A minibinder for a TnsD C-terminal domain-containing protein

The target is a Clostridia protein annotated as containing the C-terminal domain of TnsD, a transposition protein of transposon Tn7. The sequence used here may be just one domain of it. The binding site is a broad surface of helices and loops, rich in aromatic and aliphatic side chains, with several arginines among them.

Target sequence: MTNRFPSIYDDETVYSWFCRYLVNSGIWREHEIAKELFVNSTNVISKLFIGNINKDTENNIEKVISIENLLKHHTMFYVYTGYCSNDYANEFLYNLKTDCYKTELNIRRPRSENRQLKYCPMCIIEDRKKYGEAYWHNIHQIRMLPICPIHKCKLHNSEIRYIGYGRVREKLSPLEMMNLNFDVEYNTNEMLDKIVEYAIDRYYKQDIKDIGIDYLSIRKENWGLRSNIISFYKRYWY

Starting binder sequence: MTEEEEEELIVAFMIAEMYQYGKYLPLFKGLPKKQKKEFKKLAKKAKKLLEKQFPDVDFDVDFSDFDD

Structure prediction before any mutation:
């Protein structure tokens, strides 16, 4: 009765939301976390998607946000499907709902991946003013974007790694429990700003002009592209 | 920088991004080995172009994920 999910913050990751829920509920031991949220007692909180949530968790989430909207707006869904057709994106969404850990395993190899959760020091200050606490932002976790698209400053790595779907050393780790670095280093390269803005428009506004495929078609000689590769992407991009 | 040079960098970023996120999707996993190698070579070229322009930036493209 008393374990209700809090409101999800703008652009908050599922990992951040689950961490806030568990901390507020006093649930922080590994076996309690898995029993509370997931189907299998060995499951850990997914850093990319939602994990294999149990039926009670699904019902409790639906009181706040639909599972579909949670996956689409608070996970890496748009990043992994951003170049895909609607049919393929719908299949990926179905697979995430059916077995998220298996689907995640199929897109995350090898085990040597050492990526860490990232944050922007200025977003932390803004979050604390607006919500009273900082949280993990989905926009900061986009692997290839090296700066905060909002504040145009360097992202910092945290102690929390993306290692595995099994047990990890860094367990329940809302952003406010990290050793936070507040150094601000602004980006000075305007072309990097343009690249980042282009990527964000594609992920979040869904009204992006996809000039990449057009450029691939025009510049195939410079890039050594074969027509079948171009045709492959056109089929699945649009 | 010319508009053409800027567009080339955007294309390079998009190619590297398509490789980084798409390489393990079932559609791409089903590609013939030769086409996977062509895609990887293309992404390496794109990353080199980005590194030349942004030497202090790590775009975090991983090429160790595919076996021969």
């Amino acid at each position: 009765m008393t374990n209700r999910f809090p409101s999800i913050y703008d652009d908050e990751t599922v990992y951040s939301w689950f961490c806030r829920y568990l901390v507020n509920s006093g649930i922080w031991r590994e076996h309690e976390i898995a029993k509370e949220l997931f189907v299998n007692s060995t499951n850990v909180i997914s850093k990319l998607f939602i994990g294999n949530i149990n039926k009670d968790t699904e019902n409790n989430i639906e009181k706040v946000i639909s599972i579909e909207n949670l996956l689409k707006h608070h996970t890496m869904f748009y990043v992994y499907t951003g170049y895909c057709s609607n049919d393929y994106a719908n299949e990926f969404l179905y697979n995430l709902k059916t077995d998220c850990y298996k689907t995640e395993l199929n897109i995350r190899r090898p085990r040597s991946e050492n990526r860490q959760l990232k944050y922007c020091p200025m977003c932390i200050i803004e979050d604390r003013k607006k919500y009273g606490e900082a949280y993990w932002h989905n926009i900061h976790q986009i692997r290839m974007l090296p700066i905060c698209p909002i504040h145009k400053c360097k992202l910092h790595n945290s102690e929390i790694r993306y290692i595995g779907y099994g047990r990890v050393r860094e367990k329940l780790s809302p952003l406010e429990m990290m050793n936070l670095n507040f150094d601000v280093e602004y980006n000075t390269n305007e072309m990097l700003d343009k690249i980042v803005e282009y990527a964000i428009d594609r992920y979040y506004k869904q009204d992006i002009k996809d000039i990449g495929i057009d450029y691939l078609s025009i510049r195939k000689e410079n890039w050594g592209l074969r027509s079948n590769i171009i045709s492959f992407y056109k089929r699945y991009w649009y | 920088m010319t508009e053409e040079e800027e567009e080339e960098l955007i294309v390079a970023f998009m190619i590297a991004e398509m490789y980084q996120y798409g390489k393990y999707l079932p559609l791409f996993k089903g590609l013939p080995k030769k086409q996977k190698k062509e895609f990887k070579k293309l992404a390496k070229k794109a990353k080199k172009l980005l590194e030349k322009q942004f030497p202090d930036v790590d775009f975090d493209v991983d090429f160790s994920d595919f076996d021969d």

The binder has 68 residues, and every residue named here with a higher number belongs to the target. A long first helix lies across target Y83, M144, M191 and Y198. The second and third helices reach Y88, W223 and F232, and a tail passes L192 and R143.

All structures are computed, and every verdict on binding is a prediction from a modeled interface, with nothing measured. Each mutant is built on the best design so far and compared with it.

1. With L9M+M14L+L25K, binding is predicted to suffer. M9 keeps the leucine's contact with target M191. L14 still touches Y83 but trades Y198, G212 and W237 for R202 and Y215. K25 hydrogen-bonds to the backbone of Y80 and stays beside Y88, but loses F92. A branched side chain at 14 or a charge among aromatic rings at 25 could be costly, though the three swaps cannot be separated. We keep the starting design.

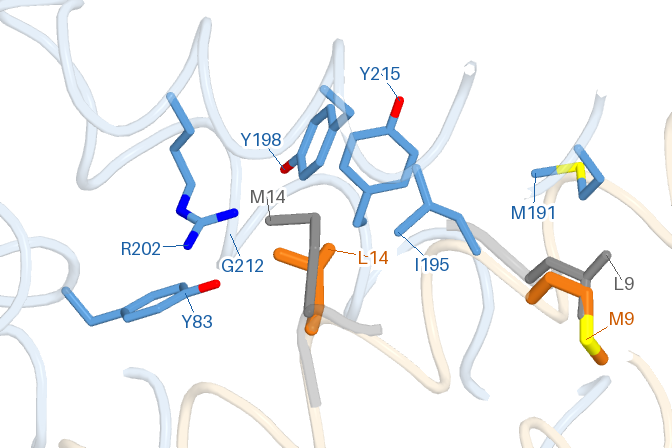
Close-up of M14L and L9M near target Y83, M191, Y198 and Y215, with old side chains in gray, new ones in orange and target residues in blue. Dashes in these pictures mark polar contacts in a single prediction; the text goes by what most predictions agree on, which may be fewer bonds.

2. After D60P, the binder is expected to match the best design so far in affinity. In the tail, D60 makes a salt bridge and a backbone hydrogen bond to target R143. Proline can make neither, but it rests against R143 and M144, while F59 moves from L192 to M144. The polar contacts seem replaceable, perhaps by this nonpolar packing. The swap is not kept.

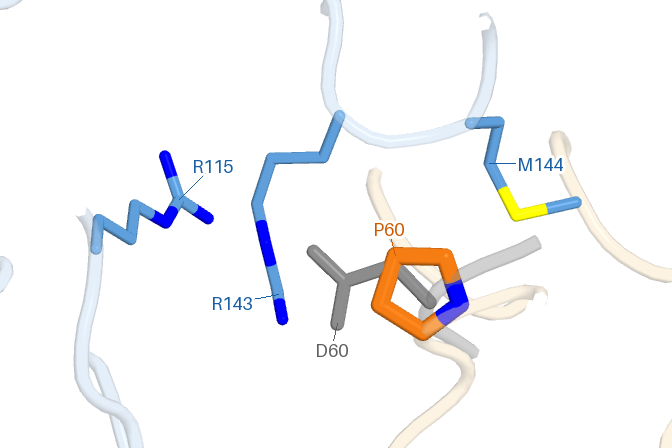
Close-up of D60P with target R115, R143 and M144.

3. Predicted binding after L50V is greatly reduced. L50, in the third helix, only grazes target I195, and valine makes no lasting contact. The binder settles differently, and M14 loses W237 while Q20 loses M144. So faint an original contact hardly explains the loss. The leucine may instead support the binder's own fold, since valine is shorter and less suited to a helix.

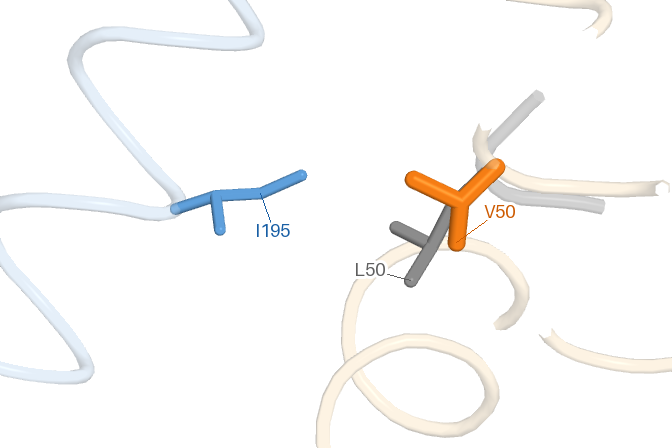
Close-up of L50V with target I195.

4. As for E4Q, predicted binding is essentially unaffected. E4, near the start of the first helix, leans against target R219, whereas the neutral glutamine finds no regular partner. That contact appears to contribute little, and E4 stays.

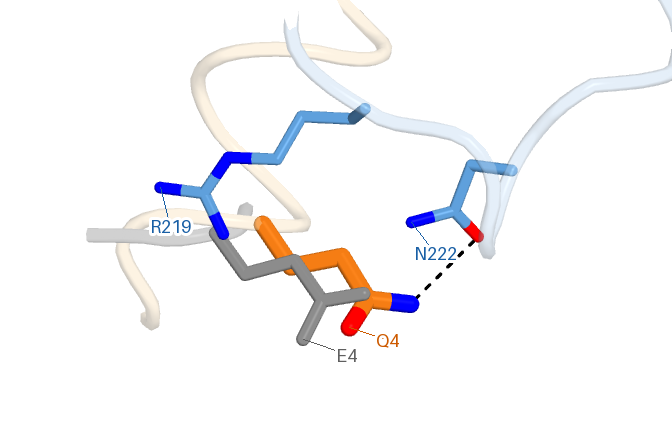
Close-up of E4Q with target R219 and N222.

5. After F59L, the model gives a loss in affinity. The F59 ring in the tail lies against target L192, but leucine only brushes M144, and the binder changes position. Because this is a single swap, we can assign the loss to it. The ring probably helps seat the tail on this hydrophobic patch, so F59 remains.

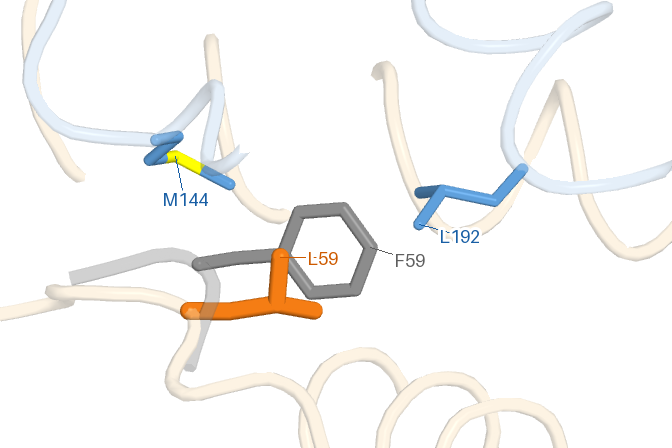
Close-up of F59L with target M144 and L192.

6. Binding after P26I+L27M+D65V is predicted to be weaker. In the second helix, I26 picks up target F232, but M27 gives up the leucine's contacts with Y88, F232 and Y236. In the tail, V65 leaves P110 and just reaches S112. The binder also sits differently. Losing the aromatic neighbors of position 27 is a plausible cause, although no swap is isolated.

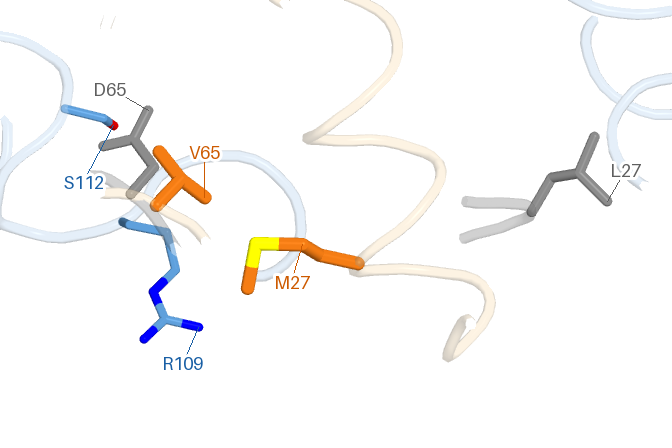
Close-up of L27M and D65V with target R109 and S112, with the old binder laid onto the new pose.

7. With L9E+L42P+D58S, predicted binding suffers badly. The model cannot place the mutant reliably, so we have only the old contacts to reason from. L9 covers target M191, L42 lies against W223 and L225, and D58 skims P146. A charge at a hydrophobic contact and a proline inside the third helix could each be damaging.

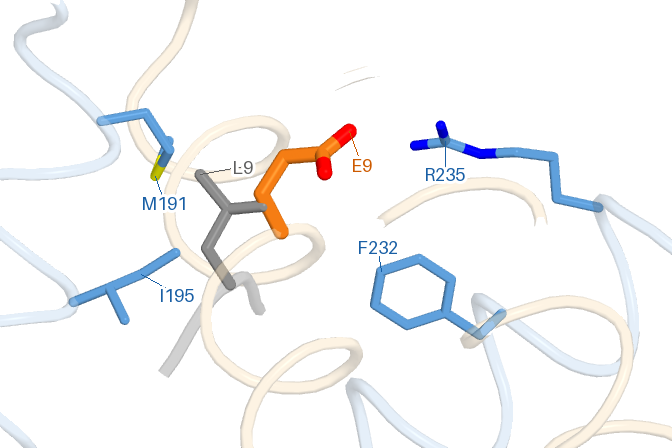
Close-up of L9E with target M191, I195, F232 and R235.

8. After L9D, the binder shows a large predicted loss in affinity, again with no dependable placement. This time position 9 changes alone. Aspartate probably cannot satisfy its charge where leucine meets target M191, and it also favors helices less. This suggests that L9E could have been enough to spoil the previous mutant. Methionine, which is nonpolar, keeps the M191 contact in mutant 1.

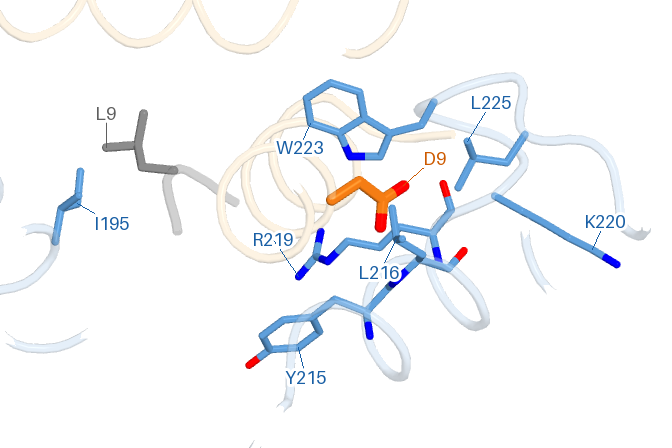
Close-up of L9D laid onto the earlier design's pose, with target residues including I195, Y215, R219 and W223.

9. Modeled binding after F13V+L27Y+F59W is reduced. F13 reaches from the first helix into a hydrophobic pocket of target M144, L145, I195 and A199, and valine retains only I195. Y27 keeps Y88 but exchanges F232 and Y236 for C84 and W237. W59 touches both M144 and L192, and the binder moves. The underfilled pocket is the likeliest cause, though the other swaps may contribute.

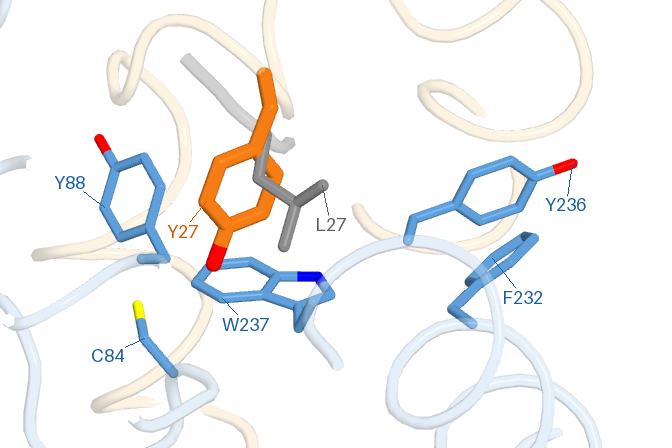
Close-up of L27Y with target C84, Y88, F232, Y236 and W237.

10. For A12V+E17L+D65I, predicted binding falls sharply, and the complex is too uncertain to read. Beforehand, A12 sits against target W223, E17 hydrogen-bonds to Y83 and Y203, and D65 touches P110. Leucine at 17 cannot accept hydrogen bonds from the tyrosine hydroxyls, and valine may crowd position 12. Either could account for the result.

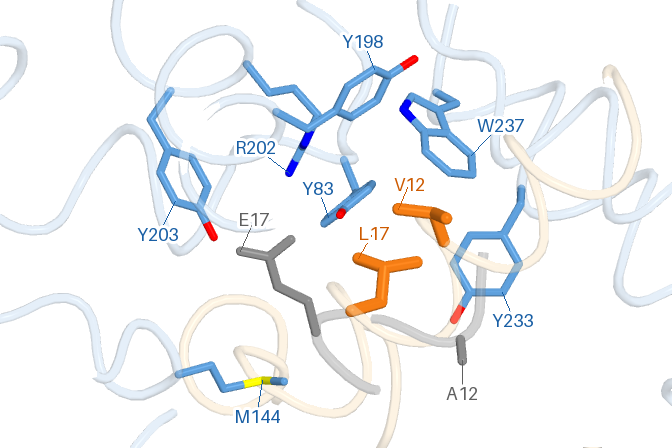
Close-up of E17L and A12V laid onto the earlier design's pose, with target residues including Y83, M144 and Y203.

11. After A12V+F54M+F59Y, the binder is expected to lose much of its affinity. V12 still meets target W223, and M54 keeps the phenylalanine's contacts with N189, M191, L192 and I195. Y59, however, leaves L192 and only grazes M144, much as L59 does in mutant 5. These changes seem small for such a loss. A12V appears in this mutant and the previous one, which makes it a suspect, but it is never tried alone.

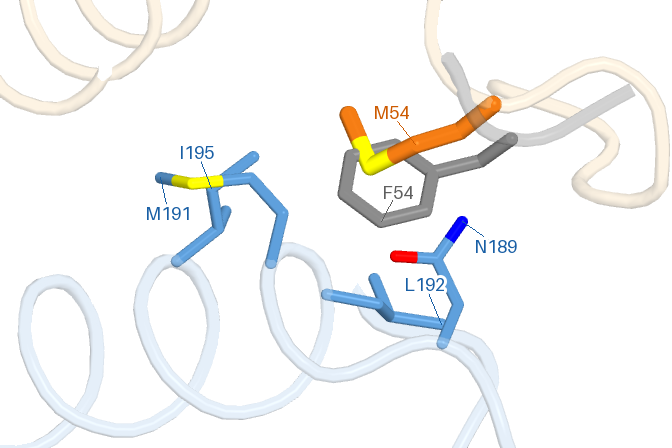
Close-up of F54M with target N189, M191, L192 and I195.

12. Predicted binding after Y21K+E38Q+F54L is reduced. Y21 lies against target V79 and Y80 and hydrogen-bonds to the backbone of R143. Lysine keeps V79 and bonds to Y203, but loses the other partners. Q38 forfeits the salt bridge to R226, L54 touches only M191, and the binder is displaced. Every swap removes contacts, so this mutant alone cannot tell us which loss matters.

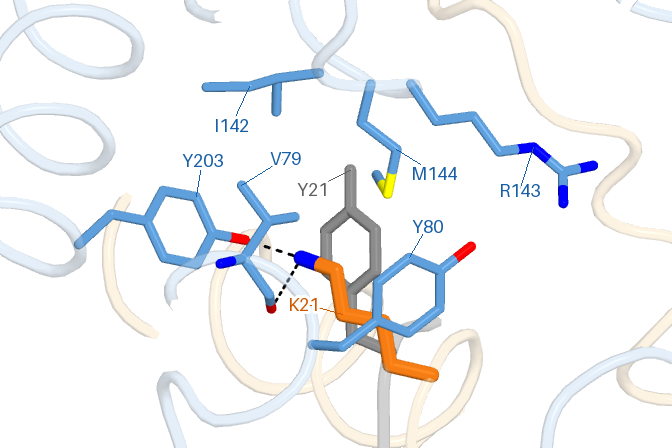
Close-up of Y21K with target residues including V79, Y80, R143 and Y203.

13. With P26Y, binding is predicted to be about the same. Proline has only a glancing contact with target Y88. Tyrosine lies against that ring and adds a backbone hydrogen bond to it, while E38 loses some contact with R226. An added contact evidently need not bring a net gain, and P26 stays.

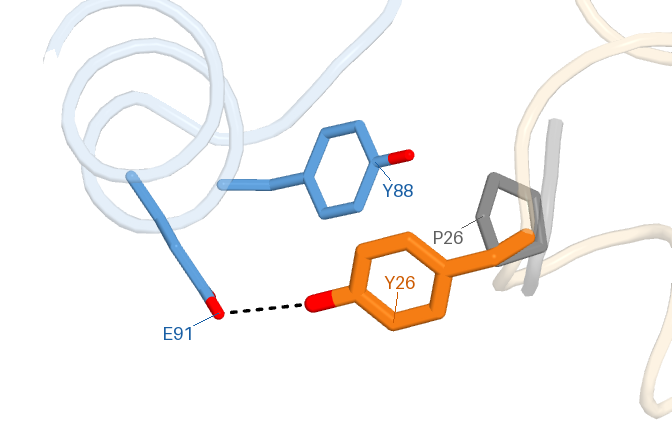
Close-up of P26Y with target Y88 and E91.

14. After A16K+P26W+F54Q, computed affinity drops steeply, and no trustworthy arrangement emerges. A16 sits at the edge of target M144, where a long, charged lysine may not fit. Glutamine at 54 would put a polar amide against M191, L192 and I195. The previous mutant shows that position 26 can accept a ring, so the other two swaps look more suspect, although tryptophan is larger still.

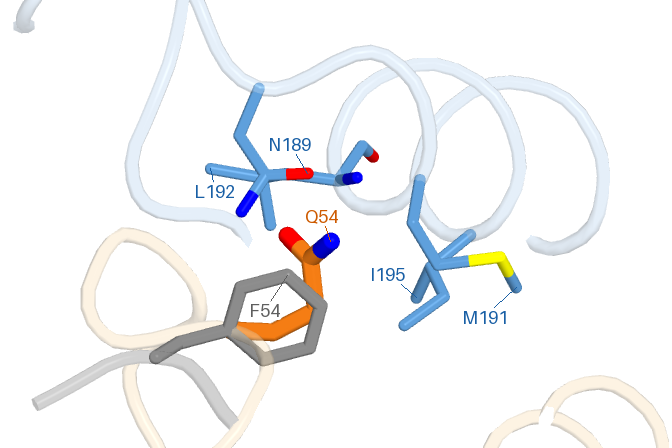
Close-up of F54Q laid onto the earlier design's pose, with target N189, M191, L192 and I195.

15. Predicted binding after E17D is improved. Aspartate keeps the hydrogen bonds to target Y83 and Y203 and the contact with M144, using a side chain one carbon shorter. Elsewhere, Y21 gains M76, L25 gains Y80 and F59 gains M144, while binder K34 no longer sits near the like charge of R226. The shorter acid may let the first helix settle closer while still satisfying both hydroxyls. This mutant becomes the best design so far.

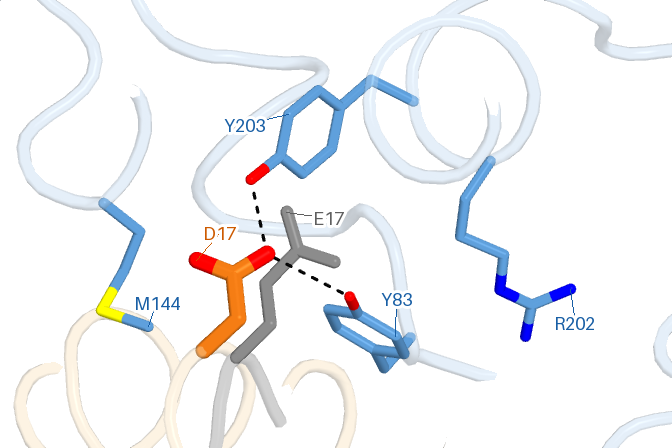
Close-up of E17D with target Y83, M144, R202 and Y203.

16. With Y24H+Q35A+F54L, predicted binding improves. H24 keeps target Y80 and I107 but releases P110. Q35 only skims F232, whereas the small alanine nestles against Y236. L54 again touches only M191. Along the first helix, I10 gains I195, V11 gains R226 and I15 gains L225. The smaller side chains may allow a closer overall fit, but none can take the credit alone. Since F54L is tolerated here, the loss in mutant 12 more likely comes from Y21K or E38Q. All three swaps are carried forward with E17D.

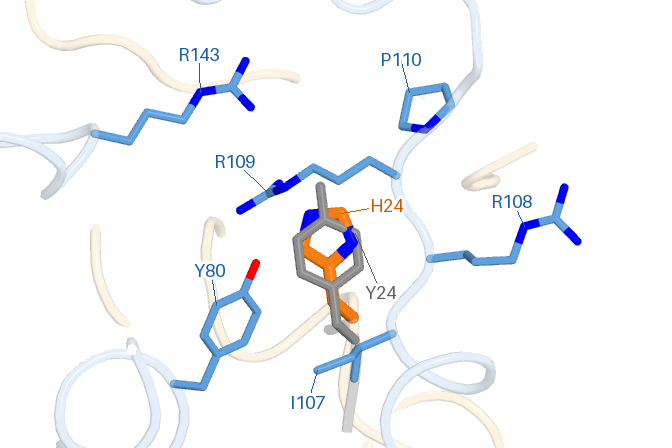
Close-up of Y24H with target residues including Y80, I107, R109 and P110.

17. After L27F, the model shows parity in affinity with the best design so far. L27 now touches target Y88 and W237 and makes a backbone hydrogen bond to Y88. Phenylalanine keeps both neighbors and adds Y238 but loses that bond, and binder F28 and L31 lose W237. The gains and losses seem to cancel, so L27 stays.

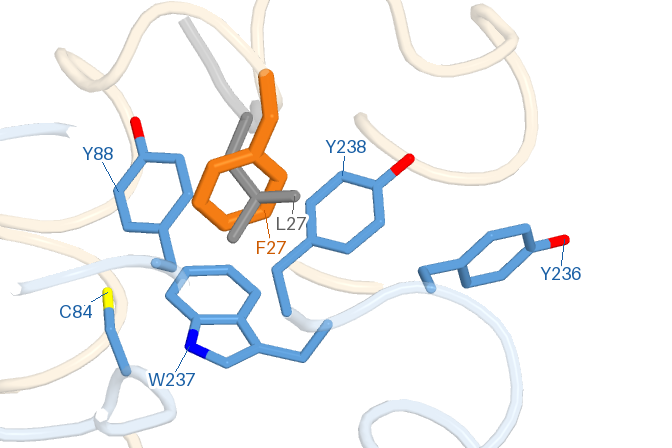
Close-up of L27F with target residues including Y88, W237 and Y238.

18. Predicted binding after E7F is about unchanged. E7, early in the first helix, forms a salt bridge with target R226. Phenylalanine instead spreads against Y215, L216, R219 and R226. Nonpolar contact apparently compensates for the lost charge pair without surpassing it, and the swap is not kept.

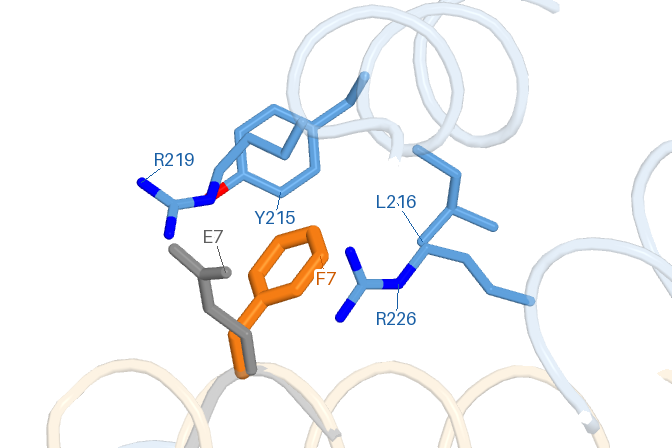
Close-up of E7F with target Y215, L216, R219 and R226.

The best design overall is mutant 16, which carries E17D+Y24H+Q35A+F54L relative to the start. It is predicted to bind better than the starting design, and its interface is modeled with confidence.

Final binder sequence: MTEEEEEELIVAFMIADMYQYGKHLPLFKGLPKKAKKEFKKLAKKAKKLLEKQLPDVDFDVDFSDFDD

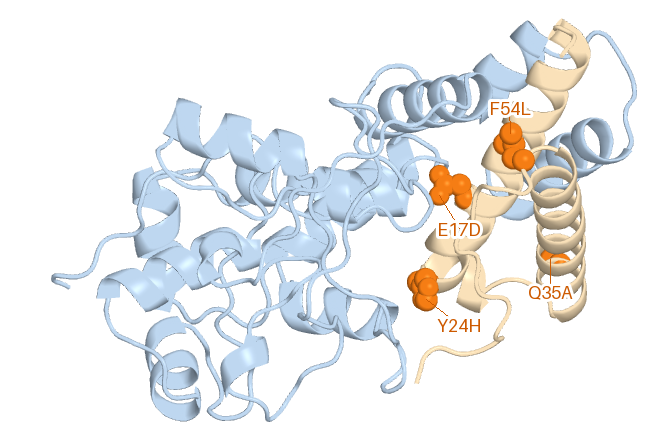
The whole final complex, with the target in pale blue, the binder in pale orange and the side chains that differ from the start as orange spheres.

For this target, the predictions favor a largely hydrophobic first helix with a few well-placed polar groups. They favor a nonpolar side chain at binder position 9 against target M191, and an acid at 17 between Y83 and Y203, with aspartate ahead of glutamate. The contacts also support keeping F13 in the M144, L145 and I195 pocket, M14 and M18 beside Y83, and Y21 against V79 and Y80, although no single swap tests these.

Farther along, the predictions favor leucine over valine at 50 and phenylalanine over leucine at 59. Leucine or phenylalanine suits position 27 beside Y88 and W237, and the smaller H24, A35 and L54 are favored as a set. Positions 4, 7, 26 and 60 each accept a different side chain with little predicted effect.

The clearest things to avoid are an acid at 9 and the shorter side chains tried at 50 and 59. Evidence from combined swaps also argues, less firmly, against valine at 12 or 13, lysine at 16 or 21, proline at 42, glutamine at 54, and a side chain at 17 that cannot hydrogen-bond to the target's tyrosines.